Designing an antibody Fv against a Streptomyces DUF7848 domain-containing protein

Target sequence: MPLPEPPRPPGWAFVEDASDSPAVHETECTTCGEGPEPTVSQDVAVRQLWCAEHAARTGHTGFLALRVGLLRAVAVDGVPH

Starting Fv, numbered sequentially along each chain: VH: QVQLTESGPGLVAPSQSLSITCTVSGFPLADYRFHWVRQPPGKGLEWLVVIRIEGKTSYNSALKSRLSISKDNSKSQVFLKMNSLQTDDTAMYYCARGKILQYWGQGTTLTVSS VL: DIELTQSPATLSVTPGDSVSLSCRASQSVELRLHWYQQKSHESPRLLIKYAFILHSGIPSRFSGSGSGTDFTLSINSVETEDFGMYFCQQNSETPLTFGGGTKLEIK

Here is the predicted structure of the unmutated complex.
């Protein structure tokens, strides 16, 4: 399940803003620091497959998943605050 | 306990070759990537080479013609060879483990002097 | 190859001061910029990974910021144990590269 949506402030919504750069993804084993190559696909399924294969090989089951993106606030109902 | 230990010749004459060994313990070498990094006395860090889990390597562009890296998973050892040594190859040589260089050995000093 | 330029080369401060160290990349490394500390006669120690993520066990007075080409390591209220060399390092592409370092020394 994705994280629950935060409460929305009155008159505003938040959208991802990829206009200057796409979101950055990194994955890292919390036990040993290994991870997929940065030039490999940024596809979530590819990252998850890497994690599953690493866990099978090493027994390490904890992973840091980094996703960094920009948000932009947009006015709802034409009344920004 | 994760441990990386470098060993090498200490003193080498110019034009000779360097061979240094990183011996690891506390983890299976086959599951990780390894780097060599050097540091001339009083100067900064210079990355030399990586050997990946599957054996694929990438080298410092300026030194590629003189470097080779290999490993022996059964001996838990990573090897660095550098040919045609000169006095400016005098440095501390470190091995390091990980995608980010998170674990470092204590280093081994190489002096290139006639 | 990606060149990392650190400034200043030396930073002299009194314990308790807050400081910032700069690292500039010759091309974008996105967030794949990491910071290390090296004290005399020691191996480098990872401080900050991915520009802003504090490595486990590193005191919270250390922080990092930036993306793309311009990065900053900040130390809020320098302590005597913080003096030494600081290096930035990128792993966006091979060859991996380090900056030339900033020496943090007591005034």
């Amino acid at each position: 399940m994705p994280l629950p949506e935060p409460p929305r402030p009155p008159g505003w919504a938040f959208v991802e803003d990829a206009s200057d750069s796409p979101a950055v993804h990194e994955t890292e084993c919390t036990t040993c620091g290994e991870g997929p190559e940065p030039t490999v696909s940024q596809d979530v399924a590819v990252r998850q497959l890497w994690c599953a294969e690493h866990a099978a090989r090493t027994g390490h089951t904890g992973f840091l998943a980094l996703r960094v993106g920009l948000l932009r606030a947009v006015a709802v109902d034409g009344v920004p605050h | 306990q994760v441990q990386l230990t470098e060993s090498g010749p200490g003193l080498v004459a110019p034009s000779q070759s360097l061979s240094i060994t990183c011996t690891v313990s506390g983890f299976p070498l086959a599951d990780y990537r390894f780097h060599w990094v050097r540091q001339p006395p009083g100067k900064g860090l210079e990355w030399l080479v990586v050997i990946r889990i599957e054996g694929k390597t990438s080298y410092n562009s300026a030194l590629k013609s003189r470097l080779s890296i290999s490993k022996d998973n059964s001996k838990s050892q990573v090897f660095l060879k550098m040919n045609s040594l000169q006095t400016d190859d005098t440095a501390m040589y470190y091995c390091a483990r990980g995608k980010i260089l998170q674990y470092w050995g204590q280093g081994t000093t190489l002096t290139v002097s006639s | 190859d990606i060149e990392l330029t650190q400034s200043p080369a030396t930073l002299s401060v009194t314990p308790g001061d807050s400081v910032s160290l700069s690292c500039r990349a010759s091309q974008s490394v996105e967030l794949r910029l990491h910071w290390y500390q090296q004290k005399s006669h020691e191996s480098p120690r990872l401080l900050i990974k991915y520009a802003f993520i504090l490595h486990s066990g590193i005191p919270s007075r250390f922080s990092g910021s930036g993306s793309g080409t311009d990065f900053t390591l900040s130390i809020n209220s320098v302590e005597t144990e913080d003096f030494g060399m600081y290096f930035c390092q990128q792993n966006s592409e091979t060859p991996l590269t380090f900056g030339g370092g900033t020496k943090l020394e007591i005034k």

All structures and outcomes here are model predictions, and none has been checked by experiment.

How does light-chain L31->Y compare with the starting sequence?

Prediction: The two come out about level. Neither has a reliably modelled binding position, so contacts cannot show what tyrosine does in CDR-L1.

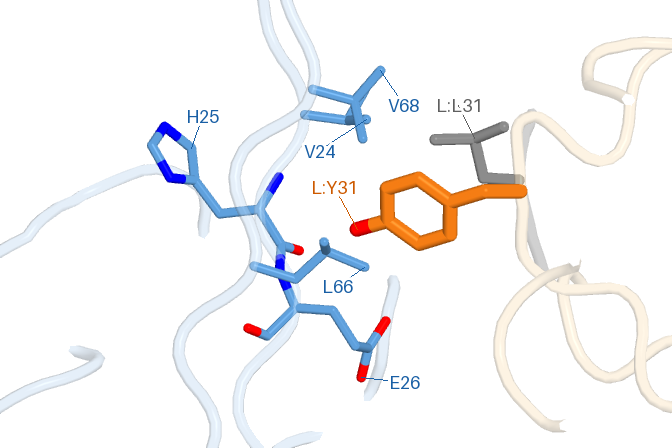
Light-chain L31->Y with target V24, E26, L66 and V68, showing the old side chain in gray, the new in orange and target residues in blue. Only one of the repeated predictions is pictured each time, with dashes for its possible hydrogen bonds; the text follows the consensus of the predictions, so the two can differ.

What does heavy-chain Y32->F do in CDR-H1?

Prediction: It makes no real difference. The ring loses its hydroxyl, and the Fv's placement stays uncertain.

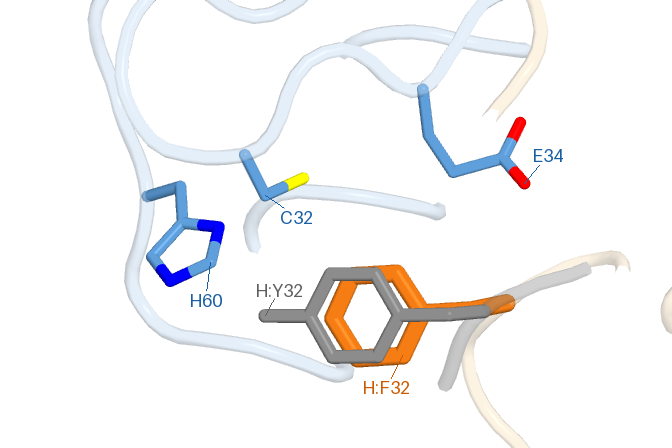
Heavy-chain Y32->F with target C32, E34 and H60.

How does heavy-chain D31->H fare, also in CDR-H1?

Prediction: This design roughly ties. The histidine rests against R57 and T58 in a target helix, but that brings no advantage, and the start remains the parent sequence.

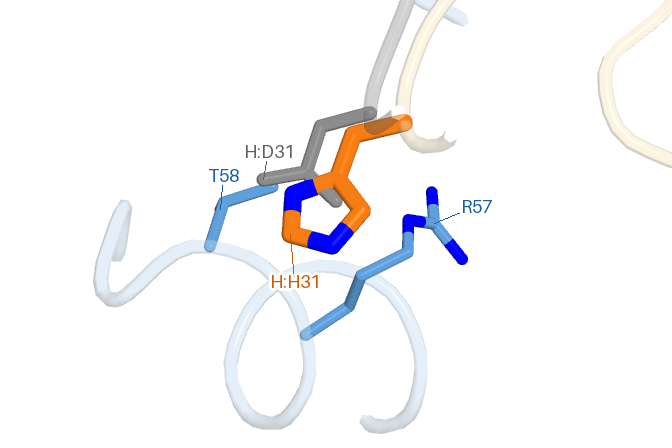
Heavy-chain D31->H with target R57 and T58.

What follows from light-chain R32->T + Y50->R?

Prediction: The pair comes out behind. CDR-L1 loses a positive charge and CDR-L2 gains one in place of a ring, but neither change can be singled out, and the docking is too uncertain to explain the loss.

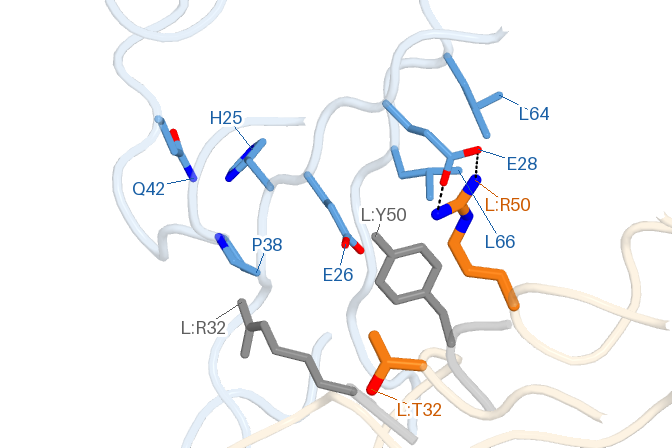
Light-chain R32->T + Y50->R with target E26, E28, P38 and L66.

What happens with heavy-chain I100->L in CDR-H3?

Prediction: The design holds about even. Moving the branch of this hydrophobic side chain leaves the binding position unresolved.

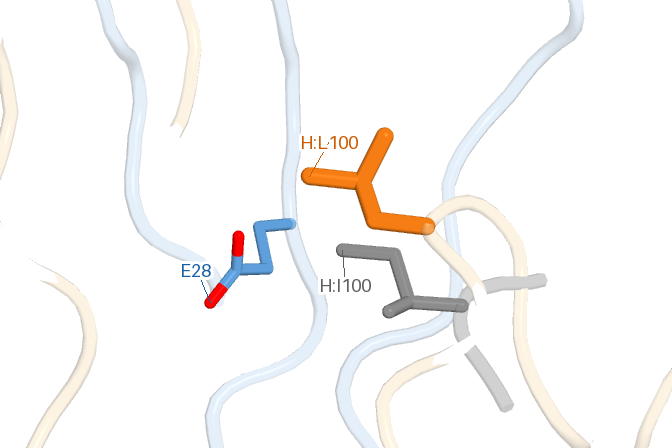
Heavy-chain I100->L with target E28.

Where does heavy-chain R33->I + light-chain R32->G land?

Prediction: It falls behind the parent sequence. CDR-H1 and CDR-L1 each lose an arginine, which could matter against a glutamate-rich target, though no dependable contacts confirm this or separate the changes.

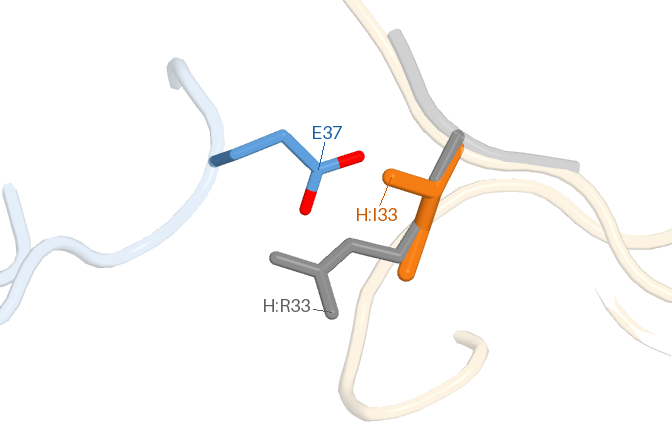
Heavy-chain R33->I with target E37, the old binder laid onto the new pose.

What is the effect of light-chain R32->D alone?

Prediction: The charge reversal comes out behind. The placement is again unreliable, but every design so far with a small residue here has lost ground, hinting that the position needs reach or bulk.

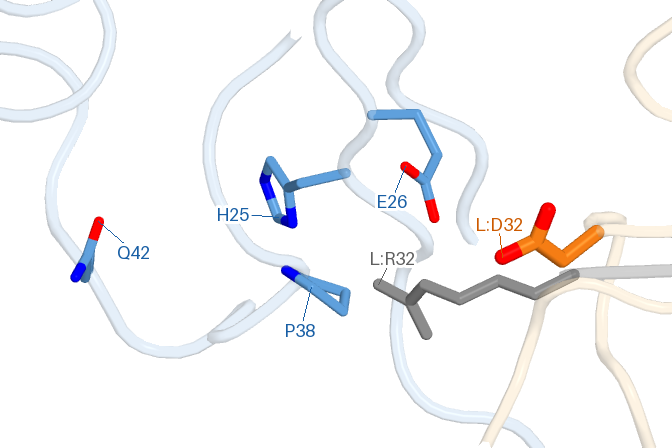
Light-chain R32->D with target H25, E26, P38 and Q42.

How does light-chain Y50->N compare?

Prediction: It ends up neither ahead nor behind. The small amide in CDR-L2 only grazes target E26, E28 and L66, and the parent sequence stays.

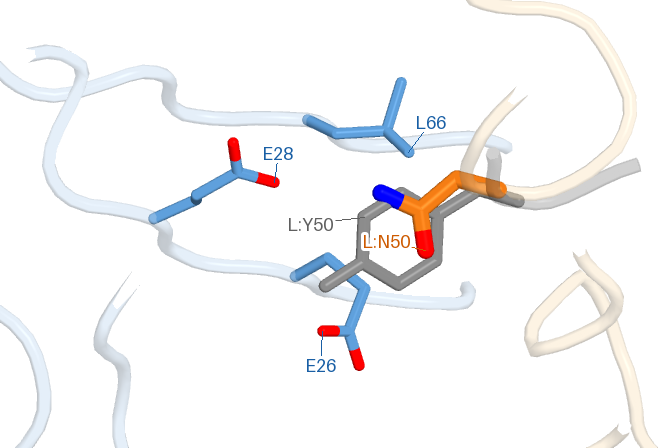
Light-chain Y50->N with target E26, E28 and L66.

What does heavy-chain D31->R bring?

Prediction: This design drops behind. Since histidine here lies against target R57, arginine might meet charge repulsion, but without a trustworthy docking that is conjecture.

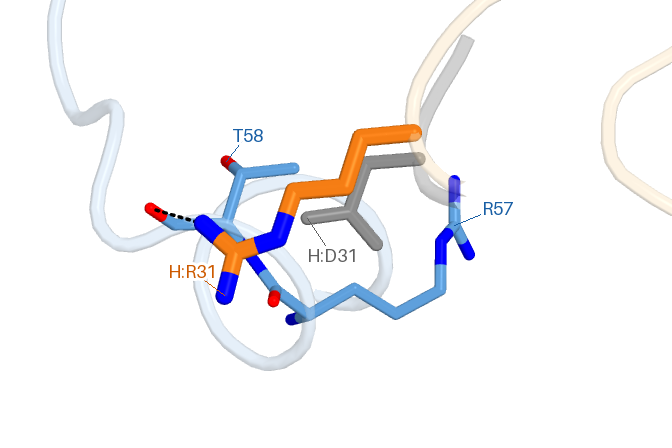
Heavy-chain D31->R with target R57 and T58.

How does light-chain L31->F fare?

Prediction: It comes out ahead and becomes the parent sequence. The Fv now has a defined position, with the ring against target strand residues V24, E26, L66 and V68. This largely hydrophobic patch probably suits a broad nonpolar side chain. Tyrosine brought no such gain, perhaps because its hydroxyl is hard to accommodate.

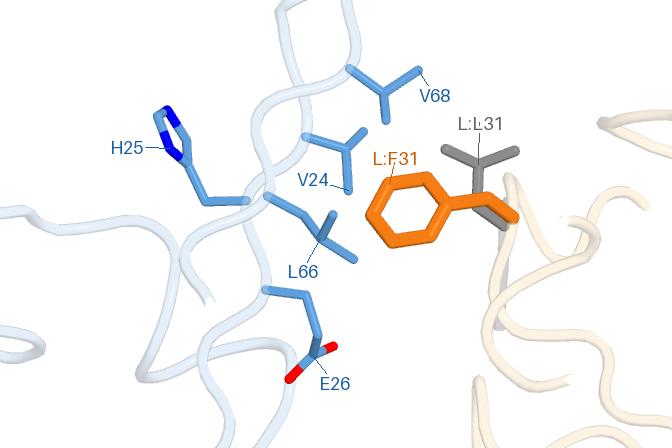
Light-chain L31->F with target V24, E26, L66 and V68.

What happens with heavy-chain Y32->V?

Prediction: The design moves ahead and is carried forward. Valine sits against target C32 and E34, as tyrosine did, so the differences lie nearby. Heavy-chain I53 gains contact with target E34 and R57, and heavy-chain D31 trades its salt bridge to target R57 for packing on H60. Heavy-chain R97 loses its hydrogen bond to the target C32 backbone. A compact side chain may let the loops settle closer, which phenylalanine, tried on the starting sequence, would not allow.

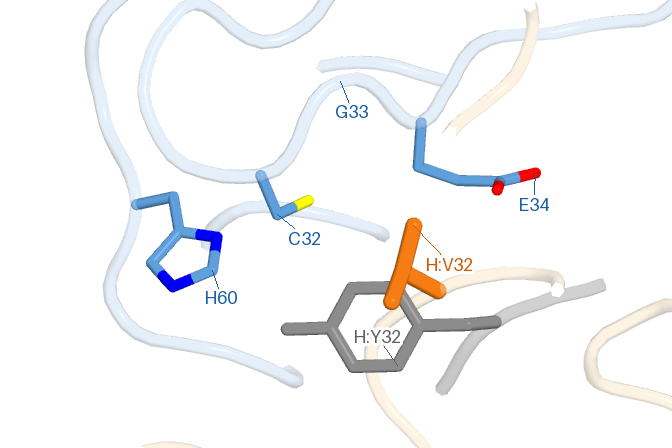
Heavy-chain Y32->V with target C32, G33, E34 and H60.

What comes of heavy-chain G98->A + Q102->N in CDR-H3?

Prediction: Together they come out ahead, giving a new parent sequence. Alanine presses on target G33, which glycine only brushed. Glutamine hydrogen-bonded to target E28 and the G33 backbone, while the shorter asparagine bonds to the C32 backbone.

Heavy-chain R97 shifts its backbone partner from target T31 to C32, the heavy-chain K99 backbone switches from target G33 to E34, and heavy-chain R33 gains packing on E34. The rearranged network seems to fit this target loop better, though neither change can take the credit alone.

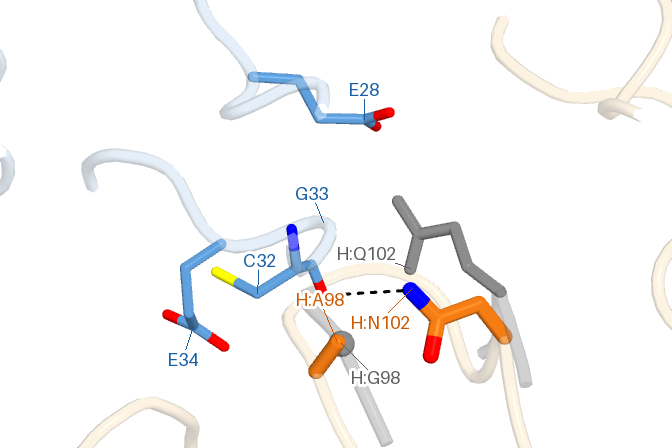
Heavy-chain G98->A + Q102->N with target E28, C32, G33 and E34.

What does heavy-chain N102->F do?

Prediction: It comes out far behind. Phenylalanine cannot supply asparagine's hydrogen bond to the target C32 backbone and finds no lasting contact. Heavy-chain R97 and K99 also lose their bonds to target C32 and E34, suggesting that the small amide supports the surrounding network.

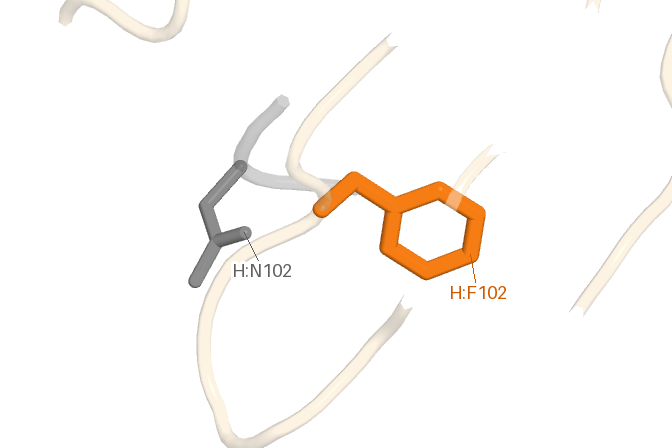
Heavy-chain N102->F, the old binder laid onto the new pose, with no target residue in drawing range.

How does heavy-chain N102->F + light-chain F31->R compare?

Prediction: This pair also trails far behind. The asparagine's hydrogen bond and the ring on target V24, L66 and V68 are both removed, and the placement becomes uncertain. Charge should suit that patch poorly, but N102->F is very costly alone, so arginine's share is unknown.

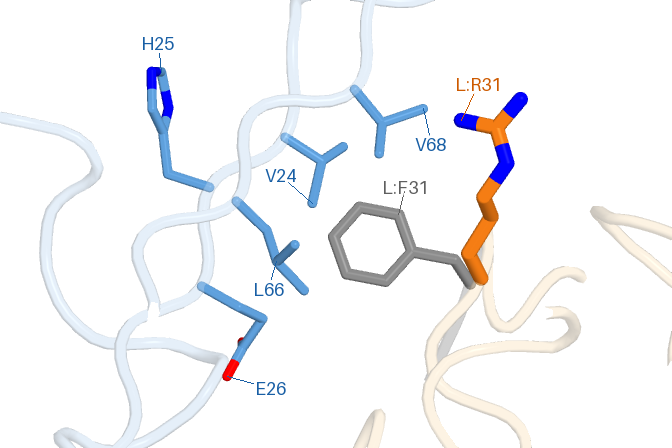
Light-chain F31->R with target V24, E26, L66 and V68, the variant laid onto the earlier design's pose.

Where does light-chain R32->Y land?

Prediction: It pulls ahead and becomes the parent sequence. Arginine made a salt bridge with target E26 and a hydrogen bond to the H25 backbone. Tyrosine gives these up but keeps the packing on E26 and P38, adds V24, and hydrogen-bonds to E26 and Q42. Elsewhere, heavy-chain K99 gains contact with target P38, and heavy-chain D31 bonds to target H60. A large side chain with a polar tip appears to suit this mixed surface, consistent with the setbacks for designs carrying threonine, glycine or aspartate.

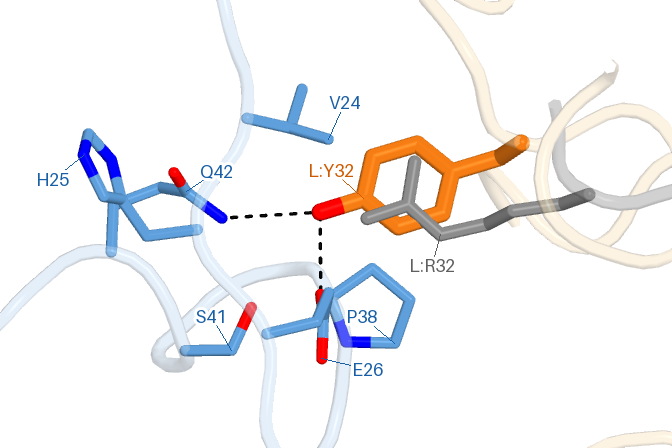
Light-chain R32->Y with target V24, E26, P38 and Q42.

What follows from heavy-chain I53->V + light-chain F31->A?

Prediction: The design slips behind. In CDR-H2, valine only skims target E34 and R57, where isoleucine packed. Alanine keeps just V68 of the ring's target partners, losing S21, V24, G69 and L70, and light-chain F52 loses target L70 too. Reduced packing is the likely cause, though the cost cannot be divided between the changes.

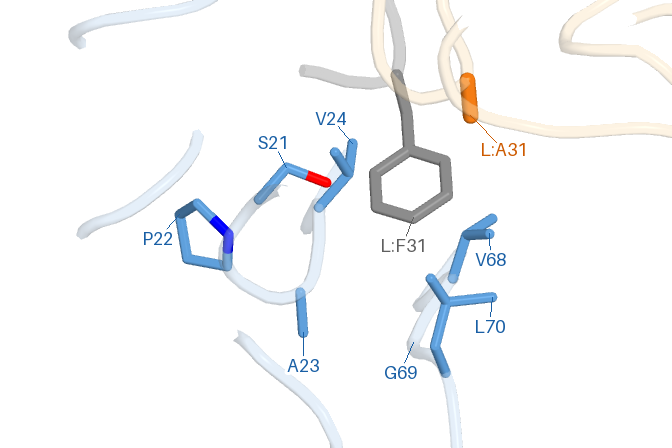
Light-chain F31->A with target S21, V24, V68, G69 and L70.

What does heavy-chain N102->F do now that the parent sequence carries light-chain Y32?

Prediction: It finishes far behind. The bond to the target C32 backbone is gone and the Fv has no dependable placement, so the improved light chain apparently cannot compensate.

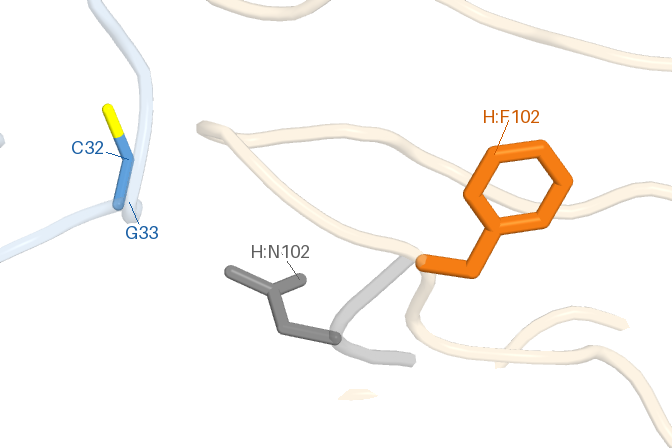
Heavy-chain N102->F with target C32 and G33, the variant laid onto the earlier design's pose.

The best design carries heavy-chain Y32->V + G98->A + Q102->N and light-chain L31->F + R32->Y. It comes out far ahead of the start in the prediction, with a confidently modelled interface.

Final sequence: VH: QVQLTESGPGLVAPSQSLSITCTVSGFPLADVRFHWVRQPPGKGLEWLVVIRIEGKTSYNSALKSRLSISKDNSKSQVFLKMNSLQTDDTAMYYCARAKILNYWGQGTTLTVSS VL: DIELTQSPATLSVTPGDSVSLSCRASQSVEFYLHWYQQKSHESPRLLIKYAFILHSGIPSRFSGSGSGTDFTLSINSVETEDFGMYFCQQNSETPLTFGGGTKLEIK

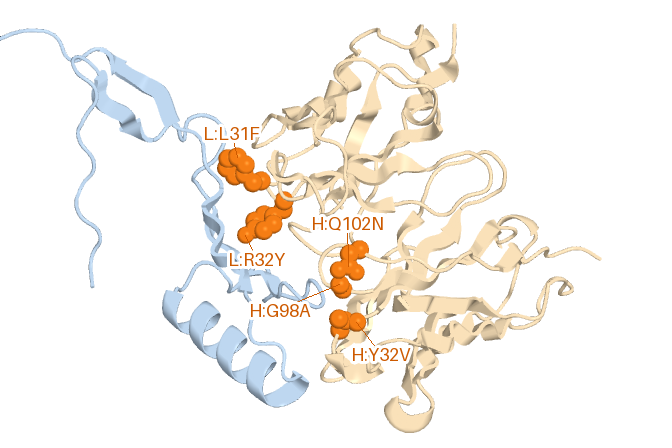
The final complex, with the target pale blue, the binder pale orange and side chains that differ from the start as orange spheres.

Against this target, the predictions favor hydrophobic cover for the patch around V24, L66, V68 and L70. Light-chain F31 supplies a nonpolar ring there, supported by light-chain Y50, F52 and I53. Beside it, light-chain position 32 does best with tyrosine, which both packs and hydrogen-bonds to target E26 and Q42.

Along the target loop from C32 to E37, they favor compact side chains and backbone hydrogen bonds: heavy-chain V32, and A98 together with N102. Positive residues meet the target's glutamates in the final model, with heavy-chain R33 at E34 and E37, heavy-chain R52 at E37, heavy-chain K99 at E26 and light-chain K49 at E28. Heavy-chain D31 and I53 contact the target around R57 and H60.

Above all, the predictions argue against phenylalanine at heavy-chain 102. They also disfavor arginine at heavy-chain 31, aspartate at light-chain 32 and, on evidence from paired changes only, other small residues at light-chain 32 or loss of the ring at light-chain 31.